Side-chain substitutions in a minibinder against a Flavobacterium DUF4251 protein

A surface that mixes acidic, basic and hydrophobic groups poses an awkward chemical problem: a binder must cover the nonpolar patches while supplying partners for the polar groups it takes out of water. Such a site occurs on the target studied here, a DUF4251 domain-containing protein from an unclassified Flavobacterium. All structures and effects on binding were computed, and none was measured.

The target sequence, possibly a single domain of the protein, was: MKTRMWILLFLSTLNTIGQNLEKLKSNTKKIYDANYTMDFEAVTELTYPSIVAQIGKEQFIAQLDANYQNDEFRMRLEIVNPTFSYSNIKKIESHSFCVISYKNPVRYFFENKLDGLSAPRRVALLKQTTLATDVIFEPKRNSISVKRNSKLIAVYDDNTNFQWMFFNFDDVGQRQLFYTTFNNNVKKELGL

The 63-residue starting binder was: MFFPPGPENWSPAKRARRKKRLEEYLSFMARLVKKMGDELDEETKAEYEADKAYYKRVFGPLS

Structure prediction before any mutation:
């Protein structure tokens, strides 16, 4: 009787852990797809609440839109179905965290034709600001390809209403807010 | 292809925003094609034609 009860409790716990991991993977795919299709309302819904609250929903969406298209360029994510690498889920106090790493190449298509002066300057700026492994100007497309590695930090807590929500570490402001929201022990434990 | 297949679950507001965003992109590409002409590669021109076809399929004729 006791042995059978412990087996059922153990199997129930494994099922709950499996369902939580599946929700993490589902939400990771959802936020990536939302960025890929420029569904910024969906990006906002999956962004850790304090980030959106800092500037408000409308301003947050406007900043996303400006990052993807403006008078100078159009930026597009290149991979339809990226391969995500998930860290172990770490529970630290009342929060659960997962560091998600993936290849996330993007392409910038420029409004004005880039020339021998402007192309190297744009390449240098993108190298400096994206931590890319490679930045390549393609004159026949009037575009710059940026091969970068990206991170999402997934958080599950009371503030997210117990759903997996994200910090996008490609964004300087979201990185900075993560470090001011959570203490140095969290940073250490996640290897950040 | 920047835009996935058809939008069965889009709200009217979301549909309108996505229509406007795609129109702005197509306008950008039309200007780029005009500025670069034959310097623009055929793959990029084909992507532009495909995006116009997507617009027609999802939103109707381009104005």
């Amino acid at each position: 009787m006791k042995t059978r009860m412990w087996i059922l409790l153990f199997l129930s716990t494994l099922n709950t852990i499996g369902q939580n991991l599946e929700k993490l993977k589902s939400n990771t795919k959802k936020i990536y797809d939302a960025n890929y299709t420029m569904d910024f309302e969906a990006v906002t819904e999956l962004t850790y609440p304090s980030i959106v609250a800092q500037i408000g929903k409308e301003q947050f969406i406007a900043q996303l839109d400006a990052n993807y298209q403006n008078d100078e360029f159009r930026m597009r994510l290149e991979i339809v179905n990226p391969t995500f690498s998930y860290s172990n889920i770490k529970k630290i106090e009342s929060h659960s965290f997962c560091v998600i790493s993936y290849k996330n190449p993007v392409r910038y298509f420029f409004e004005n034709k880039l020339d021998g002066l402007s192309a190297p300057r744009r390449v240098a700026l993108l190298k400096q600001t994206t931590l890319a492994t490679d930045v390549i100007f393609e004159p026949k497309r009037n575009s710059i390809s940026v091969k970068r590695n990206s991170k999402l930090i997934a958080v599950y807590d009371d503030n997210t209403n117990f759903q997996w929500m994200f910090f996008n570490f490609d964004d300087v402001g979201q990185r900075q807010l993560f470090y001011t929201t959570f203490n140095n022990n969290v940073k250490k434990e996640l290897g950040l | 292809m920047f835009f996935p297949p058809g939008p069965e679950n889009w709200s009217p507001a979301k549909r309108a925003r996505r229509k406007k965003r795609l129109e702005e992109y197509l306008s950008f590409m039309a200007r780029l094609v005009k500025k670069m002409g034959d310097e623009l590669d055929e793959e990029t021109k084909a992507e532009y034609e495909a995006d116009k076809a997507y617009y027609k399929r999802v939103f109707g004729p381009l104005s």

In the starting model, the binder's first helix ran from the target's acidic Asp39, Glu41 and Asp65 toward its Phe109 and Phe110. The following loop and second helix met the target's basic Lys113, Lys140 and Arg141. Each mutant was made from the running best and compared with it, and substitutions always refer to binder positions.

K35L left the modelled interaction about as strong as before. In the first helix, Lys35 had formed a salt bridge with target Glu111 and hydrogen bonds to that residue's backbone and to Asn112. Leucine, which has no polar side-chain group, found no lasting contact. The lysine may therefore have been dispensable, although the binder also adopted a different pose, which clouded the comparison. The starting design remained the running best.

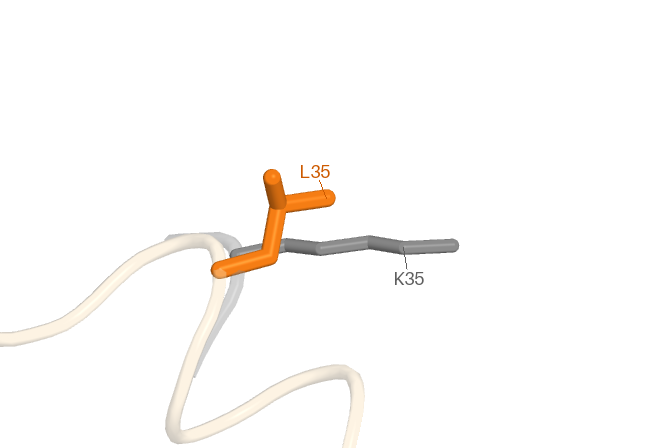
K35L, with the old binder laid onto the new pose, the old side chain gray and the new one orange; target residues, blue in the close-ups, are too distant to be drawn here. These views use one predicted model apiece and draw its polar contacts as dashes; the discussion ignores those that don't recur across predictions.

K14S was predicted to boost binding greatly. Lys14, in the first helix, had formed a salt bridge with target Asp39, and serine replaced it with a hydrogen bond. Binder Arg17 gave up its salt bridge to target Glu41 and now lay against Asp39 and paired with it, while binder Arg18 moved its hydrogen bond from the backbone of target Thr37 to the side chain. A small, neutral donor plausibly eased competition among the basic residues around Asp39. This mutant became the running best.

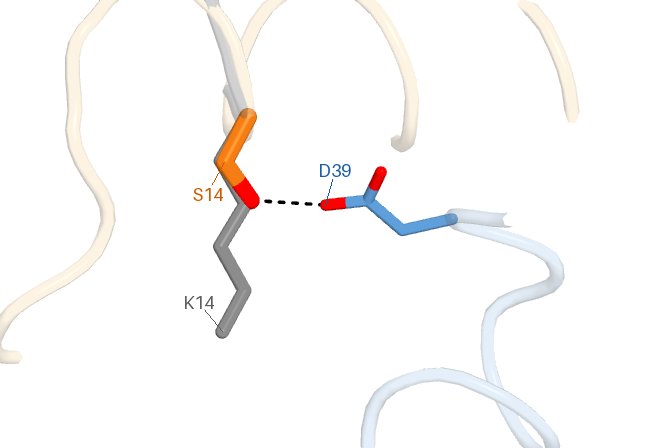
K14S beside target Asp39, with the old binder laid onto the new pose.

With D41Y, the modelled interaction became much weaker. Asp41, in the loop between the helices, had shared a main-chain hydrogen bond with target Lys140 and rested against both Lys140 and Arg141. The mutant could not be placed on the target with confidence. Tyrosine may have been too bulky for this close approach, and it removed a negative charge beside two basic residues. Asp41 was retained.

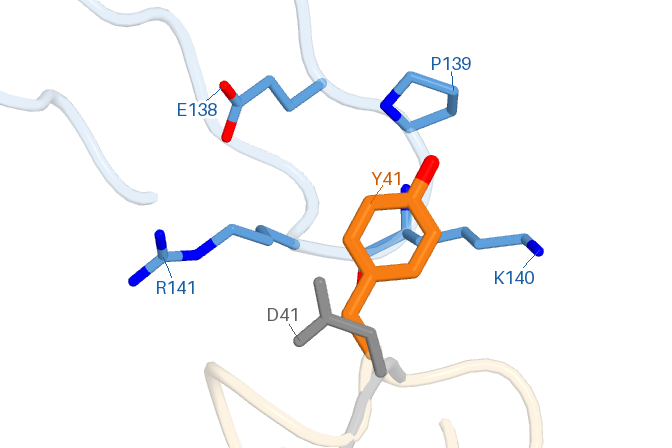
D41Y laid onto the earlier pose, with target Glu138, Pro139, Lys140 and Arg141.

R17W was predicted to diminish binding. From the first helix, Arg17 had contacted target Asp39 and Glu41, forming a salt bridge with the former. Tryptophan lay against target Ile61 instead, and binder Arg21 lost both its hydrogen bond to the target's Met38 backbone and its contact with Phe40. The new hydrophobic contact apparently did not repay the lost charge pair and the disturbance one turn away, and the substitution was dropped.

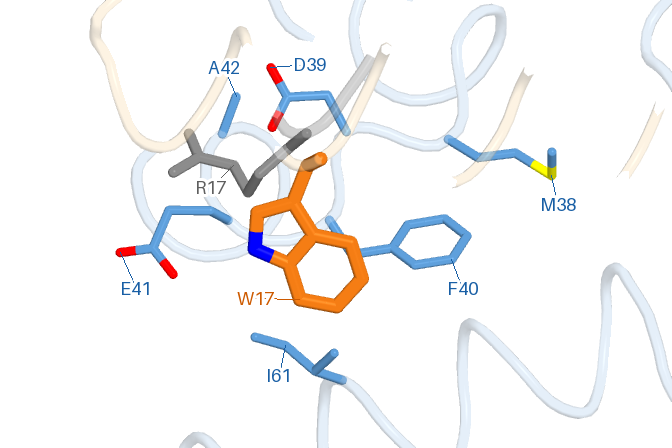
R17W with target Met38 through Ala42 and Ile61.

R17I made the modelled interaction far weaker. No reliable pose emerged to show what replaced the arginine's contacts with target Asp39 and Glu41. A short, branched hydrocarbon cannot pair with a carboxylate, so this result also pointed to a need for positive charge. The running best was unchanged.

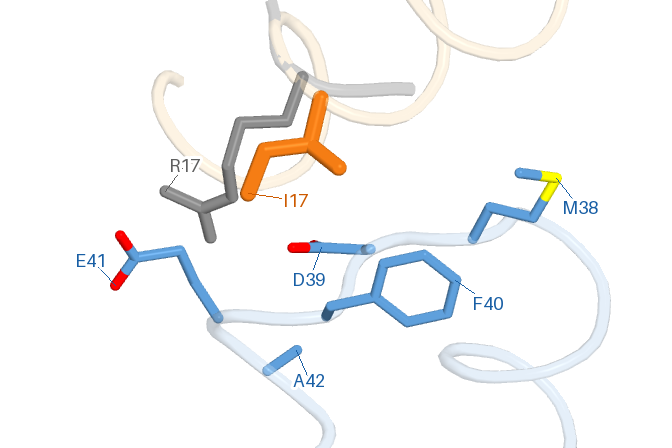
R17I laid onto the earlier pose, with target Met38 through Ala42.

For E43M, the prediction was a large loss of binding. Glu43, in the second helix, had only grazed target Arg141, yet the methionine mutant had no dependable placement. So faint a contact did not explain the result, although the glutamate may have contributed through longer-range attraction to this basic region. Glu43 stayed.

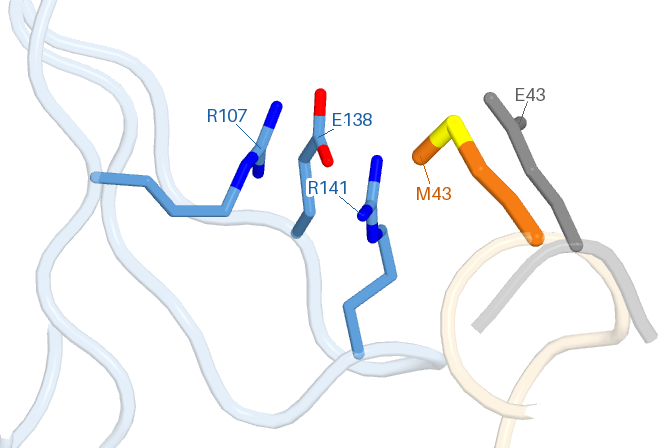
E43M laid onto the earlier pose, with target Arg107, Glu138 and Arg141.

E39D made the modelled interaction stronger. Glu39, in the binder's connecting loop, had formed a salt bridge with target Lys113, and aspartate kept it. The unchanged contacts offered no explanation, but a side chain shorter by one methylene might sacrifice less flexibility in making the same pair. The K14S/E39D design became the running best.

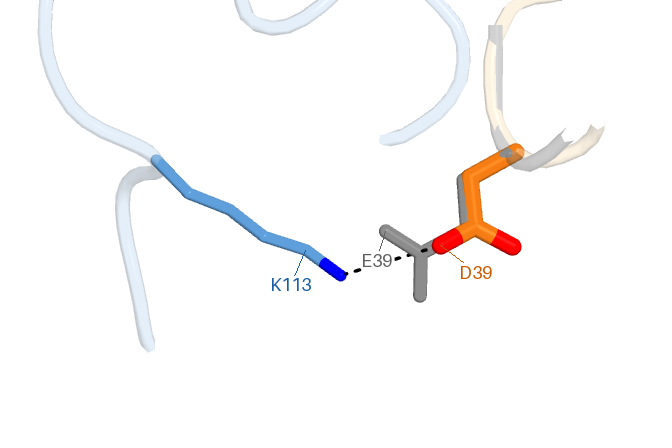
E39D beside target Lys113.

F3L was predicted to diminish binding sharply. Phe3, in the binder's N-terminal loop, had rested against target Tyr36, Thr37 and Arg76. With leucine, the position of the binder became uncertain. Hydrophobicity alone seemed insufficient here, perhaps because a flat aromatic ring is better suited to lying against tyrosine and arginine. Phenylalanine was kept.

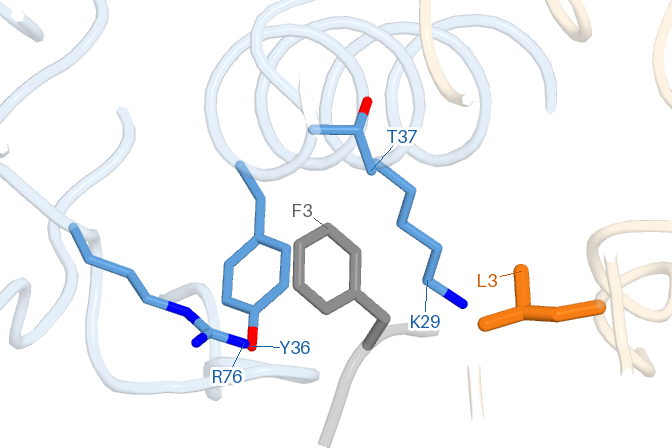
F3L laid onto the earlier pose, with target Lys29, Tyr36, Thr37 and Arg76.

R18E greatly weakened the modelled interaction. Arg18, in the first helix, had lain against target Thr37 and Asp39, hydrogen bonding to the threonine and forming a salt bridge with the aspartate. The mutant yielded no trustworthy complex. Reversing the charge probably turned attraction to Asp39 into repulsion, and the substitution was not carried forward.

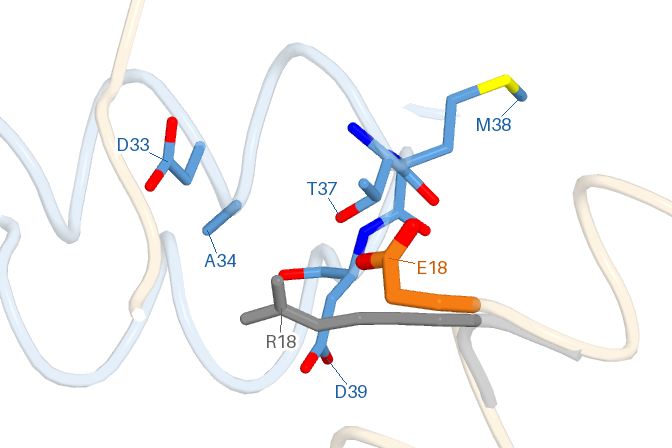
R18E laid onto the earlier pose, with target Asp33, Ala34, Thr37, Met38 and Asp39.

With R21Y, predicted binding fell steeply. Arg21, also in the first helix, had done three jobs on the target: it hydrogen bonded to the Met38 backbone, pressed against Met38 and Phe40, and formed a salt bridge with Asp65. The tyrosine mutant did not settle into a credible pose. Its ring offered nonpolar surface but presumably could not replace a flexible chain ending in a charged hydrogen-bond donor. Arg21 remained.

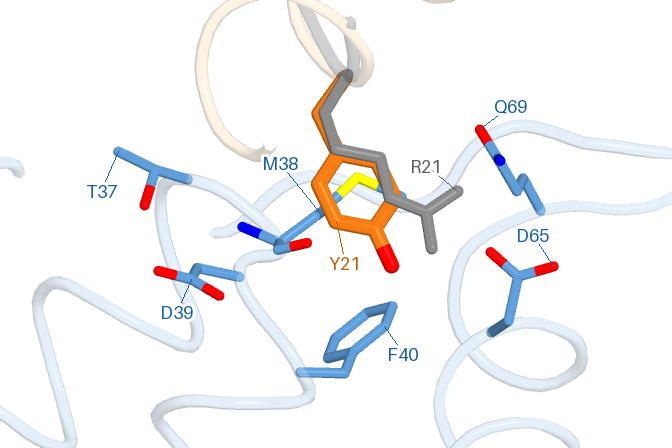
R21Y laid onto the earlier pose, with target Thr37 through Phe40, Asp65 and Gln69.

R17H left the modelled interaction much weaker. In the current running best, Arg17 formed salt bridges with both target Asp39 and Glu41, whereas histidine merely rested against Asp39. Farther off, binder Tyr25 lost contact with target Arg74, and binder Asp51 lost a salt bridge with target Arg76. Histidine is shorter and mostly neutral at physiological pH, so all three replacements at this position were consistent with a need for a long, positively charged side chain. Arginine was again retained.

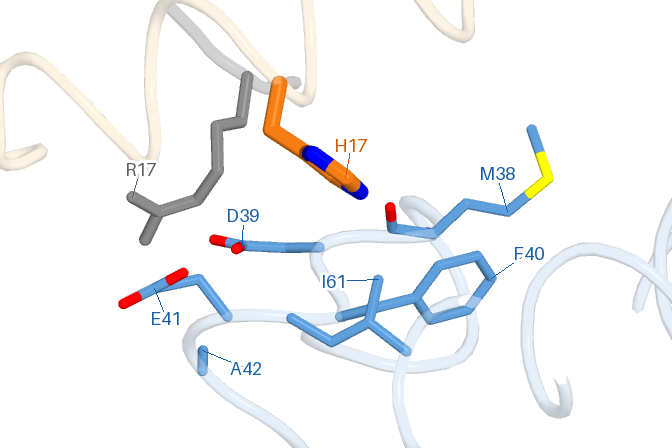
R17H with target Met38 through Ala42 and Ile61.

F28S was predicted to diminish binding severely. Phe28 had projected from the first helix onto target Arg74, Phe109, Phe110 and Glu111. With serine, no convincing binding arrangement was found. A small hydroxyl side chain would likely leave this aromatic patch uncovered, suggesting that the ring served as a hydrophobic anchor. The running best kept Phe28.

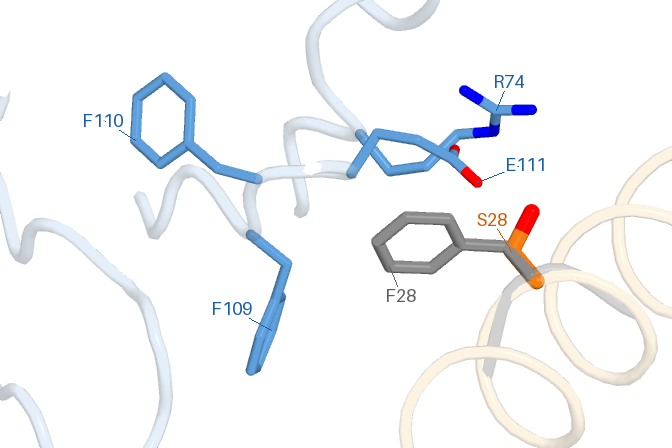
F28S laid onto the earlier pose, with target Arg74, Phe109, Phe110 and Glu111.

R21A produced a far weaker modelled interaction. Alanine removed the atoms that had reached target Met38, Phe40 and Asp65, and the pose was again unreliable. Because both a large aromatic and a small side chain fared poorly here, arginine's combination of reach, charge and hydrogen bonding probably mattered more than size alone. The mutant was set aside.

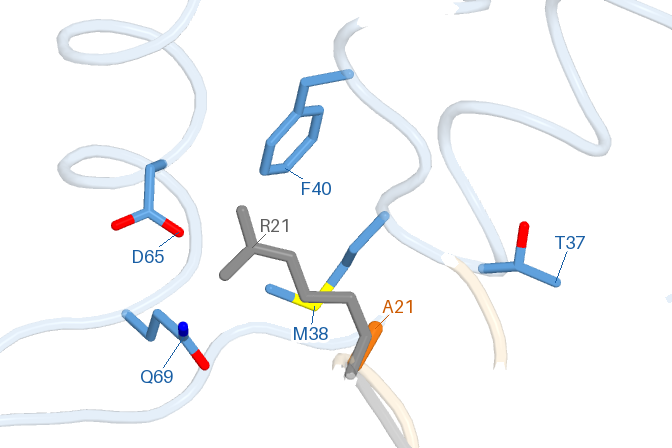
R21A laid onto the earlier pose, with target Thr37, Met38, Phe40, Asp65 and Gln69.

For L40W, predicted binding dropped by a wide margin. Leu40, in the connecting loop, had leaned on target Arg141, and the tryptophan mutant could not be positioned with any certainty. Although an indole can stack on arginine, its bulk may have disrupted the loop's fit against the target. Leucine stayed in place.

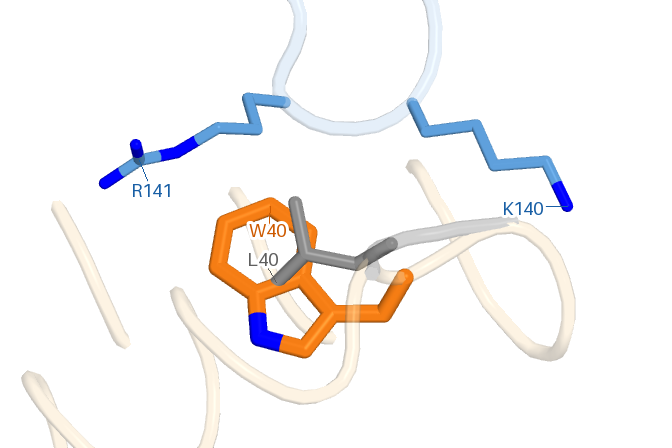
L40W with target Lys140 and Arg141.

E24S was predicted to boost binding. Glu24, in the first helix, had hydrogen bonded to target Gln69. Serine kept that partner and added a hydrogen bond to target Arg74. Elsewhere, binder Met29 came to rest on target Phe109, and binder Glu47 gained contact and a salt bridge with target Arg76. The shorter side chain may have let the helices sit closer to the target's strands. This mutant became the running best.

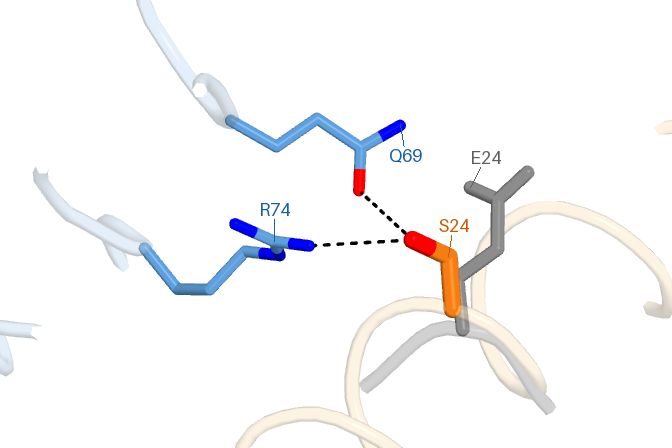
E24S with target Gln69 and Arg74.

The best design overall thus carried K14S/E24S/E39D. Its interface was modelled with confidence, and its predicted binding was far stronger than that of the starting binder.

The final sequence was: MFFPPGPENWSPASRARRKKRLESYLSFMARLVKKMGDDLDEETKAEYEADKAYYKRVFGPLS

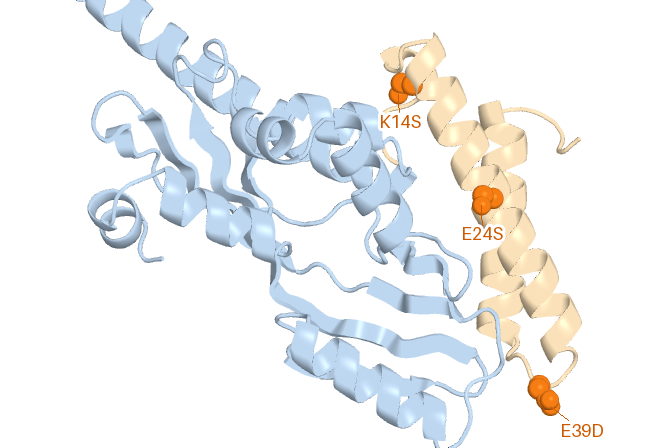
The final complex, with the target pale blue, the binder pale orange and the side chains that differ from the start shown as orange spheres.

For this target, the predictions favored arginines at binder positions 17, 18 and 21, facing the acidic region formed by target Asp39, Glu41 and Asp65. They favored phenylalanine at position 28, on target Phe109 and Phe110, and at position 3, near target Tyr36. Opposite the target's Lys113, Lys140 and Arg141, they favored acidic residues at binder positions 39, 41 and 43, with leucine at 40. Short polar side chains that kept an existing partner were preferred at three positions: serine at 14 and 24, and aspartate at 39. Binder Lys35 appeared more tolerant, on uncertain evidence. The changes to avoid, according to the models, were neutralizing or reversing the three arginines, shrinking either phenylalanine, removing the charge at 43, and placing bulky aromatics at loop positions 40 and 41.